# Fitting a nanobody to mouse oncostatin-M

This site on mouse oncostatin-M posed a problem of mixed chemistry. Its helices and loops set aromatic side chains among charged and polar ones, so a binder had to cover greasy surface without stranding groups that need hydrogen bonds. All structures and binding effects described here were computed, not measured.

Target sequence: NRGCSNSSSQLLSQLQNQANLTGNTESLLEPYIRLQNLNTPDLRAACTQHSVAFPSEDTLRQLSKPHFLSTVYTTLDRVLYQLDALRQKFLKTPAFPKLDSARHNILGIRNNVFCMARLLNHSLEIPEPTQTDSGASRSTTTPDVFNTKIGSCGFLWGYHRFMGSVGRVFREWDDGSTRSRR

Starting nanobody: ELQLVESGGGLVQAGGSLTVSCAASGRISSVAAMGWSRQAPGKERELVAGIFKNGLKFYADSVKGRFTISRDNAKNTLYLQMNSLKPEDTAMYYCAAYERPKKQFDFFFLTQYWGQGTQVTVSG

Co-folded model of the target and the binder:
């Protein structure tokens, strides 16, 4: 329905490559750090301190294949929402095209995850929405400069780590050693 | 409820020193970072300094080397020691606290709380 014409092996190879490339911090985090003048040891360290918002690699490895795909799909939806919010903050900053590139890449990954789920006869299950997309939108205060710079930096660090973890899990799908997830 | 009360502002001559304090009470265990921002008349509020729960500190370029942020965990009090003060440092100084969300999918913004501010005026 969304142009899902690739075989499962082709999708898996694409997802492995996409996740690895997206896990490279030069694709978004490092340009963001440079743009925001966060490239001092103190501020860079602060960015890495707050990446706990994403599922850990251990958590991802424990999921069944269907639950892993659902978790990746819904996590990427939340990333898209946050990148859109970040883009609004930089609407007048034309030097940050990496943000738009990242958004396009995530849409592609999400579509490939959807297609993989269809090939496995799994309907993507959306986790119960507790306070996810409304947490930021329910705030009555606009984030200050500190919250915007450090919060965004920490989010991007967590995102890159998450995508690295996703890539590693997908590589294990080729290796028969991960059969406990069937 | 998390509450922040600043104190210690006042009038000081250029070149002088002043320490402002921020007493925190309430849900302190969930606070991931605290900091100081300032707002001069007609200007936007700007970040001055911050400190994370693990002790990591950061400073705006305009105050680096002159200001020192510190925290007394026993008293739940945040300090900003301001030395070599300049008239440009004149502003309302606000304490901020940044609470870590407990939900794993709250990716982007810490919940922020502000005090009422304390006035620092540097003459000369």
């Amino acid at each position: 329905n969304r142009g899902c014409s690739n075989s499962s092996s082709q999708l898996l190879s694409q997802l492995q490559n996409q996740a690895n490339l997206t896990g490279n911090t030069e694709s978004l985090l490092e340009p963001y750090i440079r743009l925001q003048n966060l490239n001092t040891p103190d501020l860079r360290a602060a960015c890495t301190q707050h990446s706990v918002a994403f599922p850990s690699e251990d958590t991802l490895r424990q999921l069944s294949k269907p639950h892993f795909l659902s978790t990746v799909y819904t996590t990427l939806d939340r990333v898209l929402y946050q990148l859109d919010a970040l883009r609004q903050k930089f609407l007048k900053t034309p030097a940050f095209p990496k943000l738009d590139s990242a958004r396009h890449n995530i849409l592609g990954i999400r579509n490939n995850v959807f297609c993989m789920a269809r090939l496995l006869n799994h309907s993507l299950e959306i986790p119960e929405p507790t306070q996810t997309d409304s947490g930021a939108s329910r705030s009555t205060t606009t984030p200050d400069v500190f919250n915007t710079k450090i919060g965004s930096c920490g989010f991007l660090w967590g995102y890159h780590r998450f995508m690295g973890s996703v890539g590693r899990v997908f590589r294990e799908w080729d290796d028969g050693s991960t059969r406990s997830r069937r | 409820e998390l509450q922040l009360v600043e104190s210690g502002g006042g009038l000081v001559q250029a070149g002088g020193s002043l320490t402002v304090s921020c007493a925190a009470s309430g849900r302190i265990s969930s606070v991931a970072a605290m900091g100081w921002s300032r707002q001069a008349p007609g200007k936007e509020r700007e970040l001055v300094a911050g400190i994370f729960k693990n002790g990591l500190k950061f400073y705006a370029d305009s105050v680096k080397g002159r200001f020192t942020i510190s925290r007394d965990n026993a008293k739940n009090t945040l300090y900003l020691q301001m030395n070599s003060l300049k008239p440009e440092d004149t502003a309302m100084y606000y304490c901020a606290a940044y609470e870590r969300p407990k939900k794993q999918f709250d990716f982007f913004f810490l919940t922020q709380y502000w005090g009422q501010g304390t006035q620092v005026t540097v003459s000369g």

Numbering is sequential along each chain, not an antibody scheme. Each variant was built on the best design so far, called the reference. Residues belong to the nanobody unless labelled as the target's.

## 1. Lys103→Gly + Phe109→Leu

Per the model, Lys103→Gly + Phe109→Leu probably impaired recognition of the target. The edits removed a positive charge and an aromatic ring from CDR3, the third binding loop. Neither this variant nor the start could be placed reliably on the target, so contacts could not explain the loss. The start remained the reference.

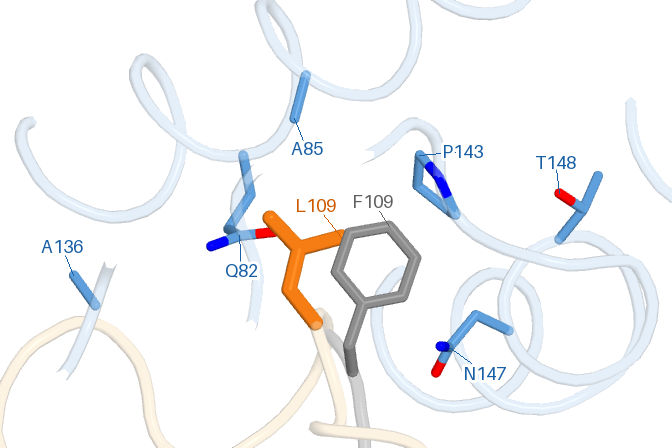
Phe109→Leu, with the old side chain gray, the new one orange, and target residues including Pro143, Asn147 and Thr148 blue. In every panel, a dashed line is a polar contact in that particular model; the text goes by what most predictions agree on, which may be fewer bonds.

## 2. Phe105→Ile + Phe109→Leu

The Phe105→Ile + Phe109→Leu variant's predicted affinity was roughly maintained. Both CDR3 rings became smaller side chains that were still hydrophobic. The binding mode stayed uncertain, and the pair was not kept.

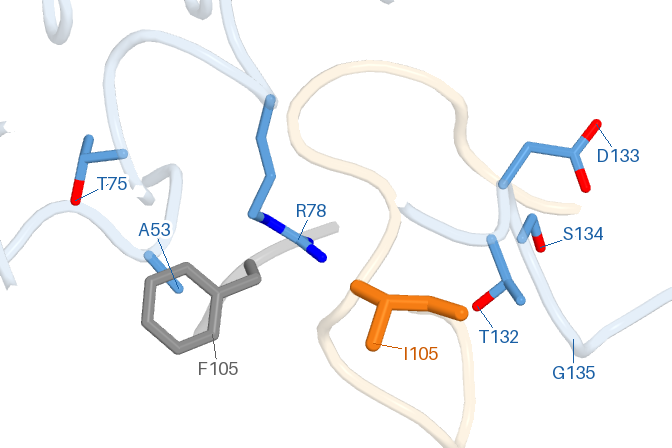
Phe105→Ile, with target residues including Ala53, Arg78 and Asp133.

## 3. Lys103→Gly

The computed affinity with Lys103→Gly alone about equalled that of the reference. Gly103 only grazed target Ala53, and the edit was dropped. Since it did no evident harm alone, the loss in variant 1 may have come from Leu109 or from the combination.

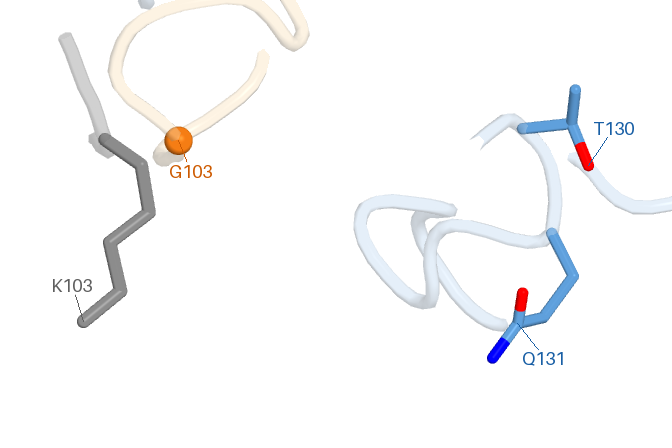
Lys103→Gly, with target Thr130 and Gln131.

## 4. Phe105→Ile + Gln112→Glu

Per the model, Phe105→Ile + Gln112→Glu probably enhanced recognition. The nanobody now had a credible placement. In CDR3, Ile105 brushed target Gln82, while Glu112 hydrogen-bonded to target Asn147 and the backbone of target Asp144.

A carboxylate is a strong hydrogen-bond acceptor, which may have outweighed repulsion from that nearby aspartate. Neither edit was tested alone, so the credit went to the pair, which entered the reference.

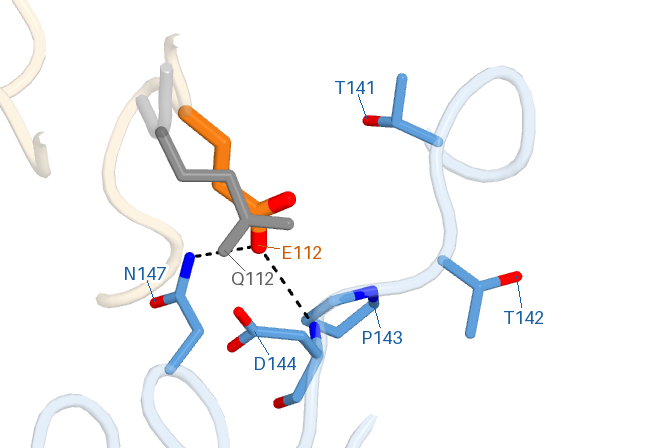
Gln112→Glu, with target Pro143, Asp144 and Asn147 among the residues shown.

## 5. Phe58→Gly

The Phe58→Gly variant's predicted affinity decreased. In CDR2, Phe58 had rested against target Leu43, and without it the model no longer settled on a binding mode. Glycine presumably gave up useful hydrophobic burial and may also have loosened the backbone. Phe58 stayed.

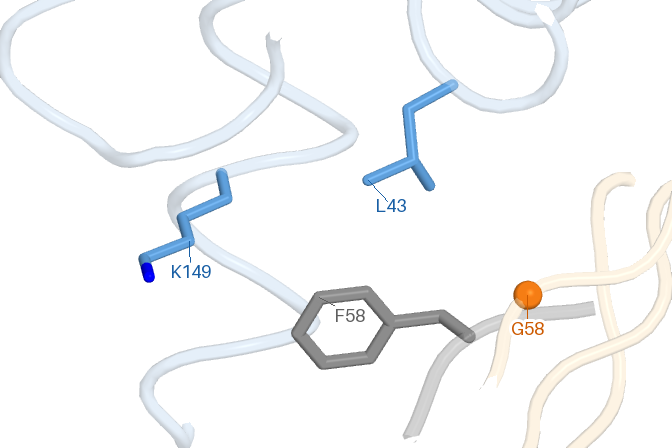
Phe58→Gly, with target Leu43 and Lys149.

## 6. Gln104→Asp + Phe108→Tyr

The modelled affinity conferred by Gln104→Asp + Phe108→Tyr trailed that of the reference. In CDR3, Gln104 had made only glancing contact with target Ala53, while Phe108 had lain against target Gln82 and Phe155. The variant's placement was unreliable. A new charge or hydroxyl could have been costly to bury, but the two effects were not separated. Both edits were discarded.

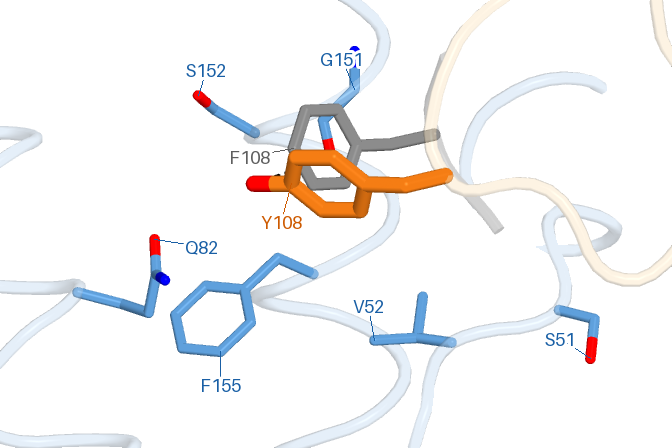
Phe108→Tyr, with the old binder overlaid on the new pose and target residues including Val52, Gln82 and Phe155.

## 7. Phe107→Ser + Glu112→Gln

According to the model, Phe107→Ser + Glu112→Gln probably weakened recognition. Phe107 had nestled among target Val52, Phe54, Arg78 and Gln82, a surface that a small polar serine could hardly cover. The other edit neutralized the group bonded to target Asp144 and Asn147. No dependable pose emerged and either edit could have been responsible. The reference stood.

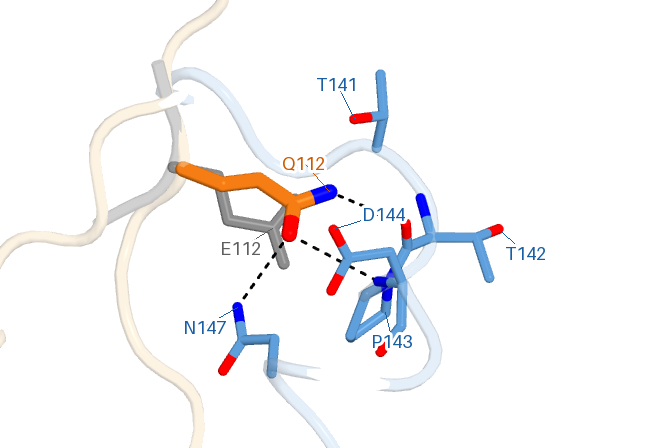
Glu112→Gln, with target Thr141 through Asp144 and Asn147.

## 8. Asp106→Glu + Leu110→Phe

The Asp106→Glu + Leu110→Phe variant's predicted affinity increased slightly. Asp106 had skimmed target Gln82, and Glu106 found no lasting partner. Phe110 preserved leucine's backbone hydrogen bond to target Asn147 and added packing against target His50, Phe146, Asn147 and Gly151. The broader ring seemed the likelier contributor, though it was not isolated. Both CDR3 edits were carried forward.

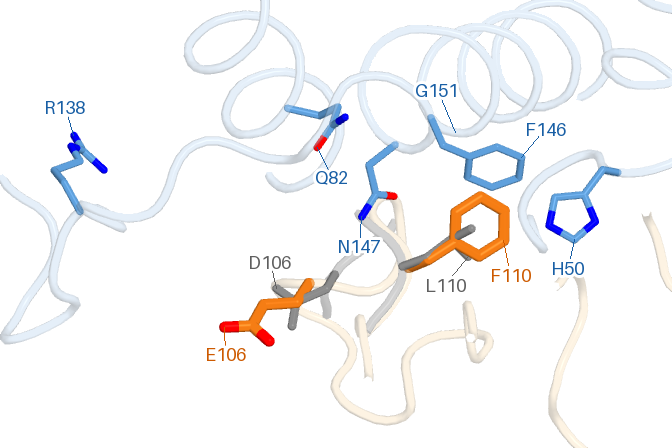
Asp106→Glu + Leu110→Phe, with target residues including His50, Gln82, Phe146 and Asn147.

## 9. Phe108→Pro

The computed affinity conferred by Phe108→Pro exceeded that of the reference. Phe108 had contacted target Val52, Phe54, Gln82 and Phe155, whereas Pro108 met target Pro143 in a shifted pose. Ile105 reached target Phe155, and Phe107 gained a backbone hydrogen bond to target Gln82 and contact with target Pro143. Phe109 lost its packing against target Pro143 and Asn147.

Proline restricts the backbone, so the benefit may have come from reshaping CDR3 and repositioning its neighbours. Pro108 was kept.

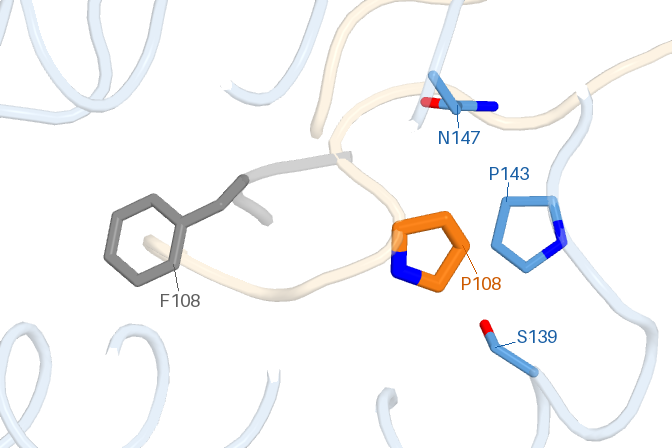
Phe108→Pro, with the old binder overlaid on the new pose and target Ser139, Pro143 and Asn147.

## 10. Ala33→Trp

Per the model, Ala33→Trp probably improved recognition. Both side chains at this CDR1 position touched target Phe146, but the indole plausibly buried more of that ring.

The pose shifted too. Framework Leu47 reached target Phe146 as Phe52 left it, Tyr98 moved from target Asp144 and Phe146 to target Asn147, and Arg100 hydrogen-bonded to the backbone of target His50. Trp33 joined the reference.

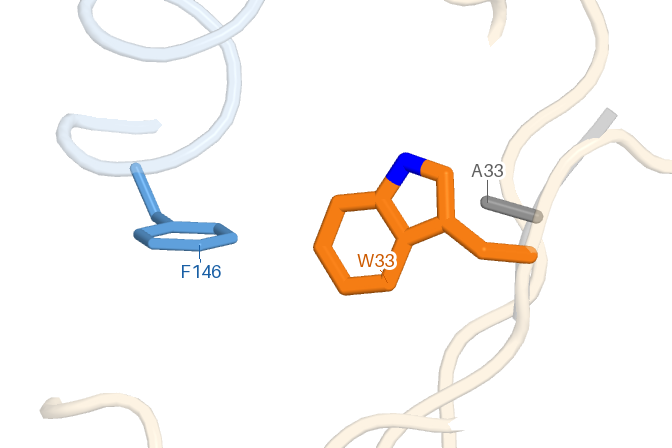
Ala33→Trp, with target Phe146.

## 11. Phe52→Thr

The Phe52→Thr variant's predicted affinity increased. In CDR2, Phe52 had leaned on target Ala46 and His50. Threonine kept the histidine contact and added a hydrogen bond to target Gln49. Nearby, the Ala32 backbone bonded to target His50, and Leu56 settled against target Ala46 and Gln49. A compact polar residue apparently let its neighbours fit this helix more closely. Thr52 was retained.

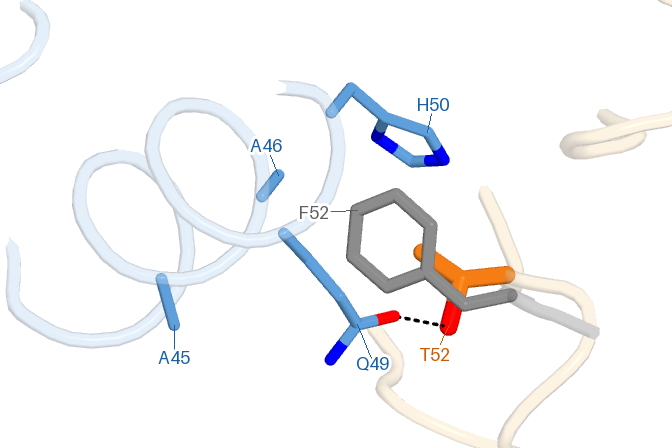
Phe52→Thr, with target Ala45, Ala46, Gln49 and His50.

## 12. Thr52→Arg + Glu112→Gln

The modelled affinity conferred by Thr52→Arg + Glu112→Gln fell far below that of the reference. Arg52 hydrogen-bonded to target Gln49 and His50, and Gln112 kept the bonds to target Asp144 and Asn147 while adding one to the backbone of target Thr142. Those contacts did not explain the drop.

However, Ala32 lost its bond to target His50, and Leu56 left target Ala45 and Ala46. Arginine's bulk may have disturbed the fit, or the charge at position 112 may have mattered. Neither edit was kept.

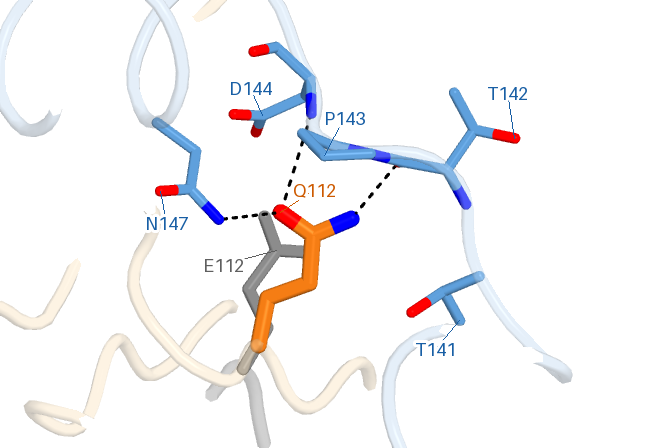
Glu112→Gln, with target residues including Thr142, Asp144 and Asn147.

## 13. Pro108→Asn

Per the model, Pro108→Asn probably impaired recognition severely. Pro108 by then sat against target Gln82 and Phe155, whereas asparagine touched target Val52. Arg100 and Ile105 found new partners, but Ala32 and Arg100 lost their bonds to target His50, and framework Lys64 lost its salt bridge to target Asp42. Such distant changes supported the idea that proline organized the loop and thus the wider interface. Pro108 stayed.

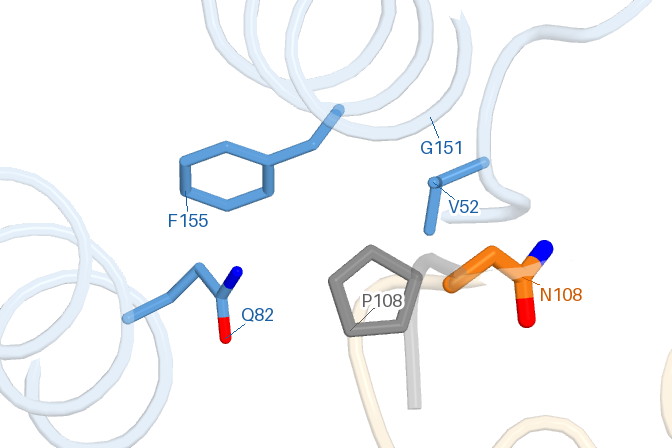
Pro108→Asn, with target Val52, Gln82, Gly151 and Phe155.

## 14. Phe58→Leu

The Phe58→Leu variant's predicted affinity decreased sharply. Phe58 had spanned target Asp42, Leu43, Ala46 and Phe146, but leucine reached only target Asp42 and Leu43. The pose moved, and Thr52 lost its hold on target Gln49 and His50. Together with the glycine result, this suggested that the position needed the ring's reach and shape as well as its hydrophobicity. The edit was rejected.

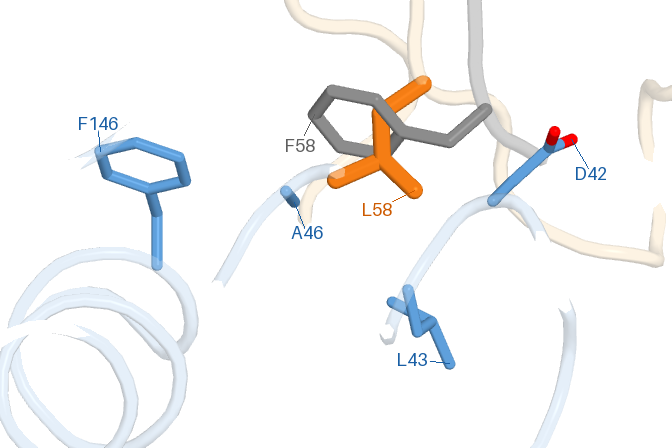
Phe58→Leu, with target Asp42, Leu43, Ala46 and Phe146.

## 15. Glu112→Ile

The computed affinity conferred by Glu112→Ile trailed that of the reference by a wide margin. Isoleucine still lay against target Pro143 and Asn147, but the hydrogen bonds to target Asn147 and the target Asp144 backbone vanished. Phe58 also lost contact with target Phe146. Packing apparently could not replace polar bonding here, and Glu112 stayed.

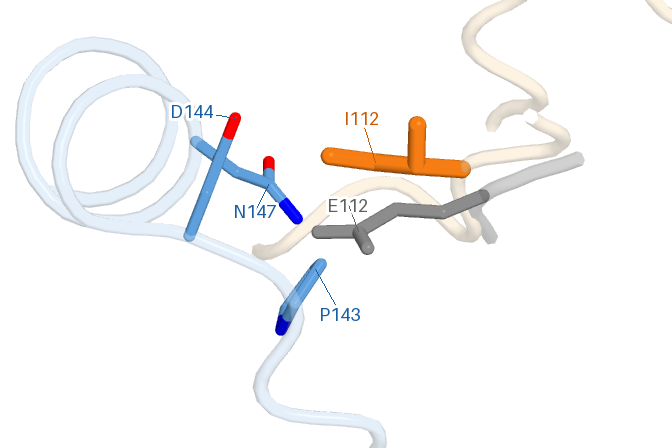
Glu112→Ile, with target Pro143, Asp144 and Asn147.

## What this target wants from a binder

Variant 11 was the best overall, with a confidently modelled interface and far better predicted binding than the start. It carried Ala33→Trp + Phe52→Thr + Phe105→Ile + Asp106→Glu + Phe108→Pro + Leu110→Phe + Gln112→Glu.

Final sequence: ELQLVESGGGLVQAGGSLTVSCAASGRISSVAWMGWSRQAPGKERELVAGITKNGLKFYADSVKGRFTISRDNAKNTLYLQMNSLKPEDTAMYYCAAYERPKKQIEFPFFTEYWGQGTQVTVSG

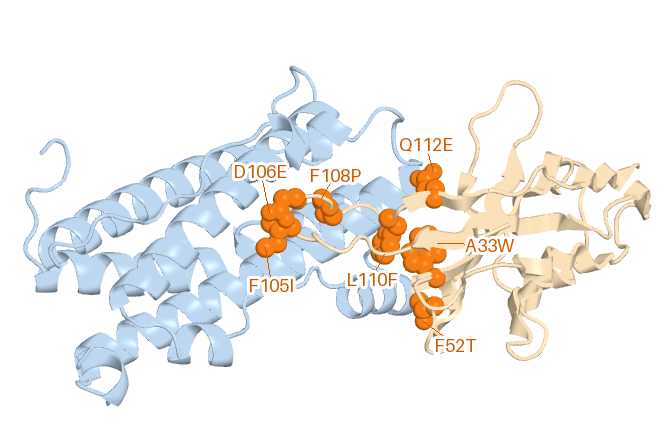
The whole final complex, with the target pale blue, the binder pale orange, and side chains that differ from the start as orange spheres.

The predictions favored large aromatics at binder positions 33 and 58 around target Phe146, a small hydrogen-bonding residue at 52 facing target Gln49 and His50, proline at 108, and glutamate at 112 bonding to target Asp144 and Asn147. Support was less direct for Phe110, against target His50 and Asn147, and for Ile105 and Glu106, which ended up packed against and salt-bridged to target Arg78, respectively. Each of these arrived in a paired edit.

The predictions argued against shrinking Phe58, replacing Pro108 with a more flexible polar residue, or making position 112 hydrophobic. More tentatively, they disfavored bulk at position 52, even when the larger side chain made hydrogen bonds of its own.